Shaping a minibinder against an HsdR N-terminal domain protein

The target is a type I restriction enzyme HsdR N-terminal domain-containing protein from Ornithobacterium rhinotracheale: MLTPEEWVRQHVLQFLVRSLNYRPESIGTEIPVKINGLPQRADCIVYQKAQPFILCECKKPEVKITQKTMNQILRYNQEICAPWIYLTNGIQHIVAQWHDGEIQFQPFLPENSI

The starting binder has 77 residues: RILAELTLPKDELPFAPIAIANNRELRAFAEENGVDIEEVKAAVRDLGDEDAEYRDDKIRIEARYDGDTVTVTVYEQ

In silico complex, binder last:
């Protein structure tokens, strides 16, 4: 039985693979990250050419995506430096490009171009 | 003509707006014709849980249910 958050994560993985053509082998889940020296885990990272390409954070559907939620994924990305960020609770979908600590919101995620 | 089409299990419909926005032909049409992709995403999000459509002077968006699946199609007007 899947928790609500795992349900969202599984559907994000299906979306990345089925709709955006990313290979399952290019997607890491529960990736260890250190934030201010403390161990944390990123939900999902899509890799491209062996480098982080999209950092995904999945929340359960009843969690509203807020500025606090966005700030958390931005802190994770300071260590990961993926050029794309995807934050979702399965209902809200927030996409942003990341460059040197700055973000620009985008209406869509990049497709796998390989 | 059809600009974008996708068929999903209906419990995956909340992902349709972001999936539709990724369609290259729809994005090209939107850029050429002054269609705001965020408004398309909102229209898709608002289609609900039964057959429905949205239309304006440039596009028509249709949701059609077949059992446990839904097909979302964006048409050029």
């Amino acid at each position: 039985m899947l928790t609500p958050e795992e349900w969202v994560r599984q559907h994000v993985l299906q979306f990345l693979v089925r709709s955006l053509n990313y290979r399952p082998e290019s997607i890491g889940t529960e990736i260890p990250v250190k934030i201010n020296g403390l161990p944390q885990r990123a939900d999902c990272i899509v890799y491209q050419k062996a480098q982080p390409f999209i950092l995904c954070e999945c929340k359960k559907p009843e969690v509203k995506i807020t500025q606090k939620t966005m700030n958390q994924i931005l802190r994770y990305n300071q260590e990961i430096c993926a050029p794309w960020i995807y934050l979702t609770n399965g209902i809200q979908h927030i996409v942003a490009q990341w460059h040197d600590g700055e973000i620009q919101f985008q209406p869509f995620l990049p497709e796998n171009s390989i | 003509r059809i600009l974008a089409e996708l068929t999903l299990p209906k419990d995956e419909l909340p992902f349709a707006p972001i999936a539709i926005a990724n369609n290259r032909e729809l994005r090209a049409f939107a850029e050429e014709n002054g269609v705001d992709i965020e408004e398309v995403k909102a229209a898709v999000r608002d289609l609900g849980d039964e057959d429905a459509e949205y239309r304006d002077d440039k596009i028509r968006i249709e949701a059609r249910y077949d059992g446990d699946t839904v097909t979302v199609t964006v048409y050029e007007q």

The site combines a helical face of the target, including His11, Val12 and Phe15, with His93 on a strand and a loop running from Pro107 to Glu111. The binder's first helix lies against the helical face and His93, while its second and third helices meet the loop. All structures and binding changes here are computed predictions, not measurements. Each design is compared with the parent, the best design up to that point.

If D56G is engineered into the starting binder, the target is predicted to find it about as good a partner as before. Position 56 sits in a binder loop, where neither aspartate nor glycine keeps in touch with the target. The parent is retained.

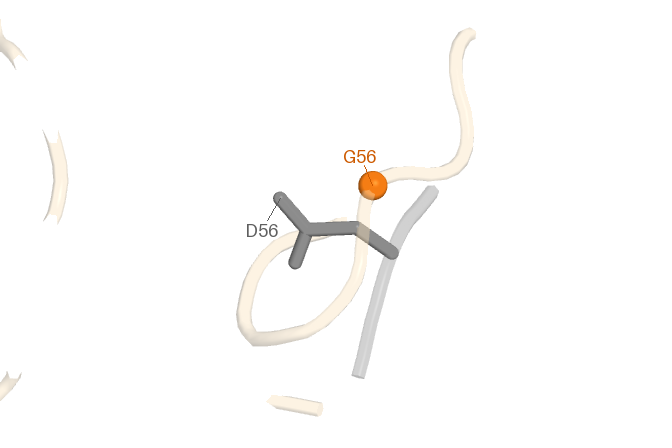
D56G, with no target residue near enough to draw; close-ups show the old side chain in gray, the new in orange and target residues in blue. Here and below, any dashes link polar atoms that lie close in one sampled model; only those that persist from model to model count as bonds in the text.

If you make I37L, predicted binding goes up. In the binder's third helix, Ile37 rests on target Pro107, whereas leucine reaches Phe108 as well. Leucine is equally hydrophobic but branches farther from the backbone, which probably suits this nonpolar stretch of loop. This design becomes the parent.

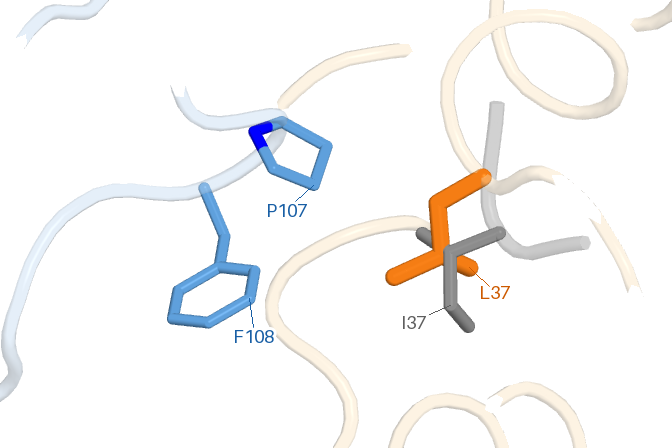
I37L beside target Pro107 and Phe108.

In comparison to the parent, the binder carrying F15H+K41E+R45M shows a large loss of predicted affinity. It cannot be placed reliably on the target, so only the old contacts offer clues. Binder Phe15, in the first helix, nestles against target His11, Val12, Gly90 and His93. In the third helix, Lys41 hydrogen-bonds to the backbone of target Pro107, and Arg45 only grazes Ile91. Histidine is more polar than phenylalanine, and glutamate cannot donate lysine's hydrogen bond, so either could be costly.

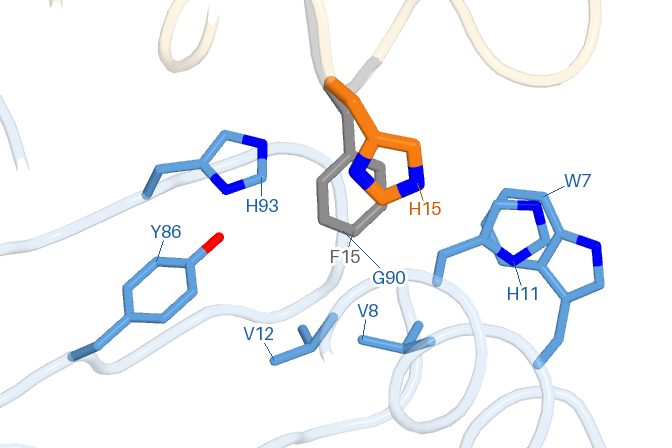
F15H, laid onto the earlier design's pose, among target His11, Val12, Gly90 and His93.

Predicted binding under F15D+N22F is severely impaired, again without a dependable structure of the complex. Aspartate puts a charge where the binder's Phe15 ring was packed. Farther along the same helix, Asn22 touches target Leu20 and Phe108 and hydrogen-bonds to the backbone of Leu109, a bond that a phenylalanine side chain cannot make. Both losses are plausible causes, and the parent stays.

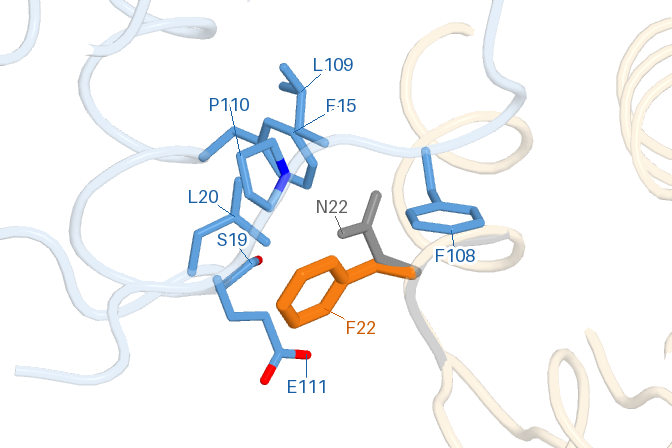
N22F, laid onto the earlier design's pose, near target Leu20, Phe108 and Leu109.

Under E12S+K41R, predicted affinity goes up. In the binder's first helix, Glu12 merely leans on target His11, while serine hydrogen-bonds to it. Arg41 keeps lysine's contacts with target Pro107 and adds a hydrogen bond to the backbone of His93, its broad guanidinium group bridging loop and strand. Either mutation may supply the gain, and both pass into the new parent.

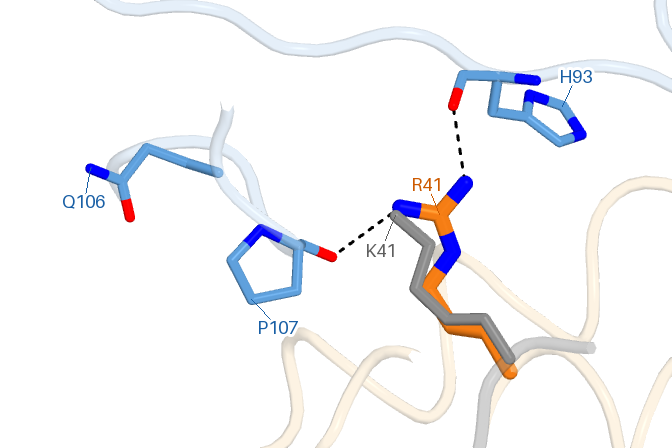
K41R with target His93, Gln106 and Pro107.

The verdict on L37K+R41K is greatly reduced predicted binding, with no trustworthy placement on the target. The parent's Leu37 covers target Pro107 and Phe108, and its Arg41 links Pro107 to His93. Since earlier parents accommodate Lys41, suspicion falls mainly on the charge introduced at the nonpolar position 37, although neither mutation is tested alone.

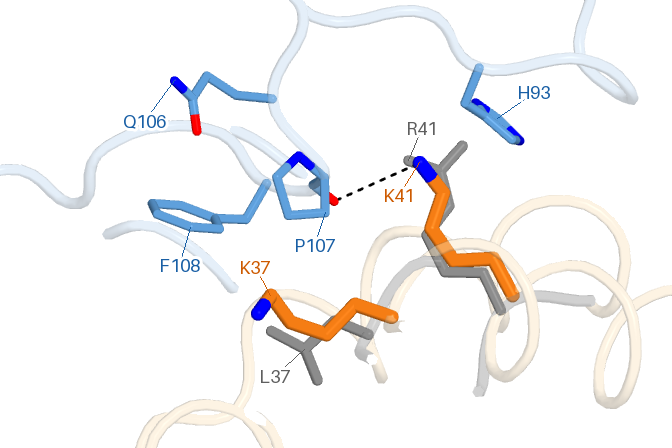
L37K+R41K near target His93, Pro107 and Phe108.

If S12R is engineered into the parent, the target is expected to find it a looser partner. Arginine still lies against target His11 but lacks serine's hydrogen bond. This single mutation suggests that a short, well-placed hydroxyl serves the binder better here than a long, charged side chain.

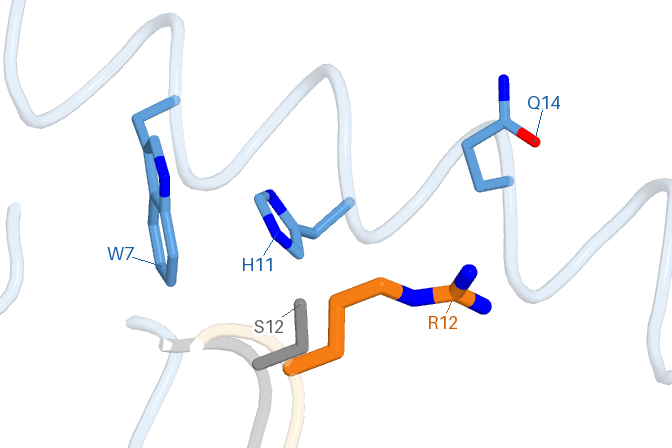
S12R near target Trp7, His11 and Gln14.

If you make S12T+P14W, computed binding goes down sharply. Threonine touches target His11 without the hydrogen bond, despite having a hydroxyl of its own. Trp14, in the binder's first helix, preserves proline's backbone hydrogen bond to target His93 and adds packing against Trp7, Pro61, Gly90 and Ile91. More contact is therefore no guarantee of a better design. The missing bond or the loss of proline's rigidity may outweigh it.

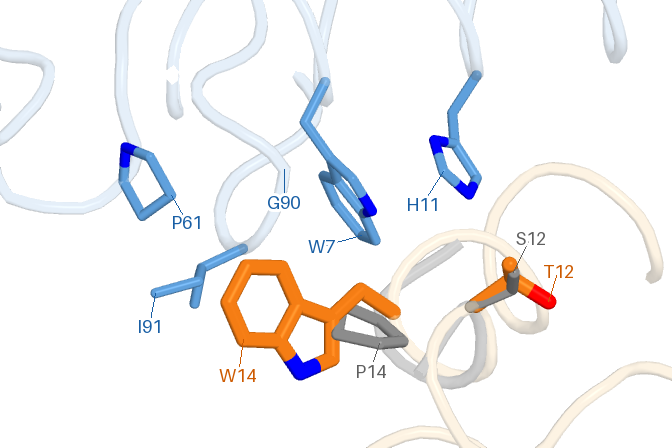
S12T+P14W among target Trp7, His11, Pro61, Gly90 and Ile91.

Relative to the parent, the binder carrying P14N+R41N shows a steep loss of predicted affinity, and its position on the target becomes uncertain. Both replaced residues hydrogen-bond to target His93. Asparagine is probably too short to span His93 and Pro107 as Arg41 does, and at position 14 it frees a backbone that proline restrains. Their effects cannot be separated.

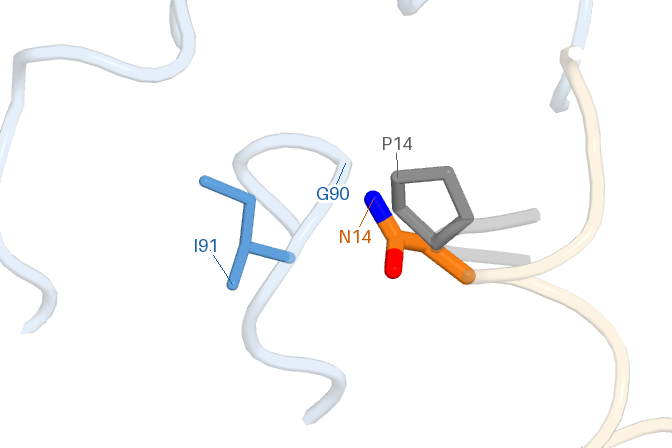
P14N beside target Gly90 and Ile91.

Modelled binding under A19M+V40I+E50K is improved. Ala19, in the binder's first helix, scarcely reaches target Phe15, but the longer, flexible methionine settles against its ring. Position 40 in the third helix and position 50 in a loop make no lasting target contact before or after. Methionine offers the most direct explanation, though indirect help from the others is possible. All three are carried into the new parent.

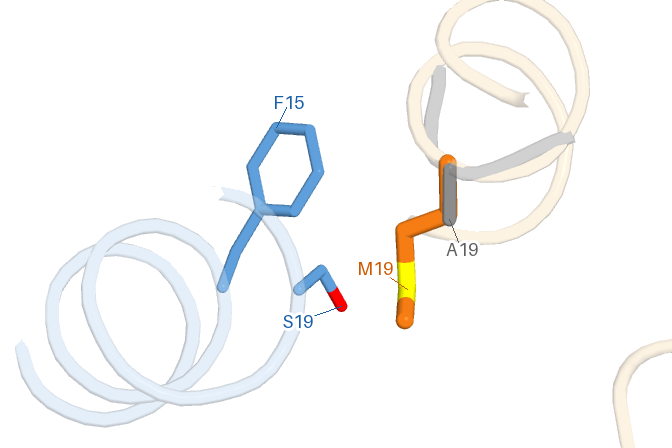
A19M next to target Phe15 and Ser19.

Under I18F, predicted affinity falls steeply. Ile18, in the binder's first helix, fits against target Phe15 and His93, and phenylalanine extends to Tyr86, Val95 and Leu109 too. Meanwhile, binder Asn22 loses its packing on target Leu20 and Leu109, and binder Leu37 leaves Phe108. The larger ring appears to win its own contacts by displacing its neighbours, so the parent keeps isoleucine.

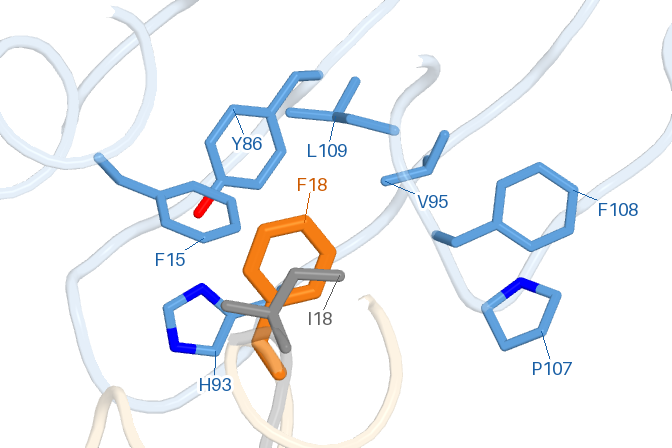
I18F among target Phe15, Tyr86, His93, Val95 and Leu109.

The predicted verdict on P14Y+F15T is much weaker binding. Tyr14 retains the backbone hydrogen bond to target His93 and picks up Trp7 and Ile91. Thr15, however, only brushes target His11, Gly90 and His93 and no longer reaches Val12. The space left by the binder's phenylalanine is a likely cause, though replacing proline may also contribute.

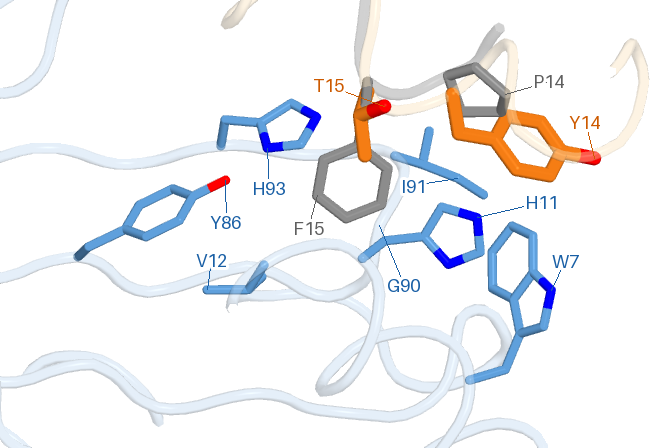
P14Y+F15T with target Trp7, His11, Val12, Gly90, Ile91 and His93.

If R27M+E38K+R41F is engineered into the parent, the target is predicted to find it a far looser partner. Position 27, in the binder's second helix, shifts from target Phe108 to Pro107. Lys38 trades glutamate's contact with Pro107 for a hydrogen bond to the backbone of target His93, while Phe41 gives up arginine's bridge and holds on to nothing. Binder Asn22 also loses packing on target Phe15, Phe108 and Leu109. The new bond seems a poor substitute for the old arrangement.

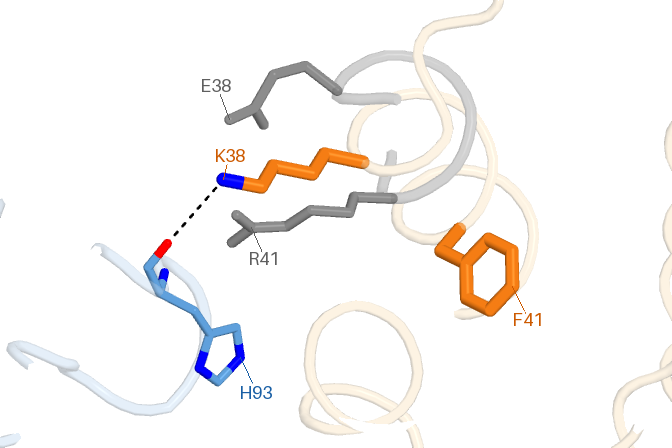
E38K and R41F near target His93, with the old binder laid onto the new pose.

If you make F15H alone, predicted binding drops heavily. Histidine keeps target His11 and Gly90 and gains Trp7, but loses Val12 and His93. A new contact between binder Pro14 and target Ile91 does not compensate. A smaller, more polar ring apparently fills this space poorly, which could by itself account for the earlier result with F15H+K41E+R45M.

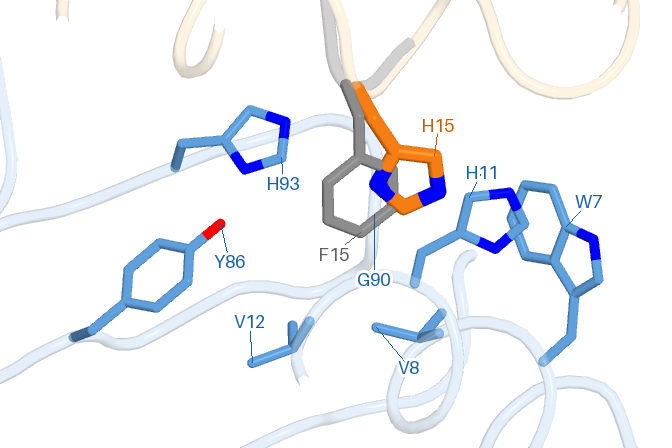
F15H among target Trp7, His11, Val12, Gly90 and His93.

In comparison to the parent, the binder carrying D11E+I18Q shows a loss of predicted affinity. Position 11, in the binder's first helix, only skims target Trp7 with either acid. Gln18 keeps isoleucine's contacts with target Phe15 and His93 and adds a hydrogen bond to the Pro107 backbone. Binder Pro14 gains target Ile91, but Leu37 loses Phe108, as it does with I18F. A polar amide in nonpolar surroundings may be the cost, although its effect is not isolated.

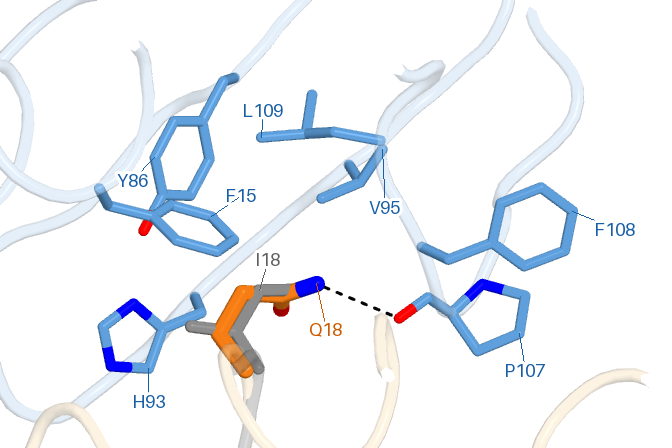
I18Q near target Phe15, His93, Pro107 and Phe108.

Predicted binding under S12P+R41M is badly impaired. Proline still touches target His11 and methionine still touches Pro107, but neither side chain can make the hydrogen bonds of the residue it replaces. Binder Asp11 gains bonds to target Trp7 and His11, yet Asn22 loses packing on target Phe15 and Leu109, and Leu37 slips off Phe108. The binder appears to shift away from the loop, and the parent is retained.

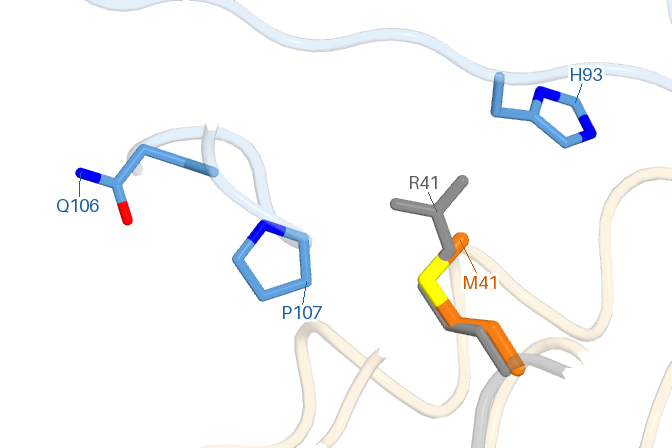
R41M with target His93, Gln106 and Pro107.

The best design carries E12S+A19M+I37L+V40I+K41R+E50K. Its interface is modelled with confidence, and it is predicted to bind far better than the starting binder.

Its sequence is: RILAELTLPKDSLPFAPIMIANNRELRAFAEENGVDLEEIRAAVRDLGDKDAEYRDDKIRIEARYDGDTVTVTVYEQ

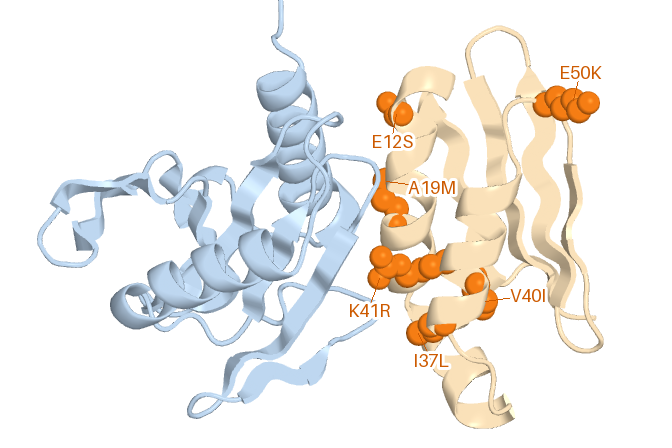
The final complex, with the target in pale blue, the binder in pale orange and side chains that differ from the start as orange spheres.

The predictions favor a binder with closely fitted nonpolar side chains: phenylalanine at 15 against target His11, Val12, Gly90 and His93, isoleucine at 18 against target Phe15 and His93, and leucine at 37 over target Pro107 and Phe108. Methionine at 19, also against target Phe15, is favored as part of a group of mutations.

Around this core, they favor hydrogen bonds from binder Ser12 to target His11, from the Pro14 backbone to His93, from Asn22 to the Leu109 backbone, and from Arg41 to the backbones of His93 and Pro107. Binder Arg24 adds a salt bridge to target Glu111, untested by mutation, while Arg27 and Glu38 rest on the target loop.

The clearest things to avoid in the binder are a smaller or polar residue at 15, an aromatic ring at 18 and a long, charged side chain at 12. On evidence from combined mutations, the predictions also disfavor charge at 37 and replacing Pro14, Asn22 or Arg41. Added contacts tend to accompany a predicted gain only when the existing fit survives.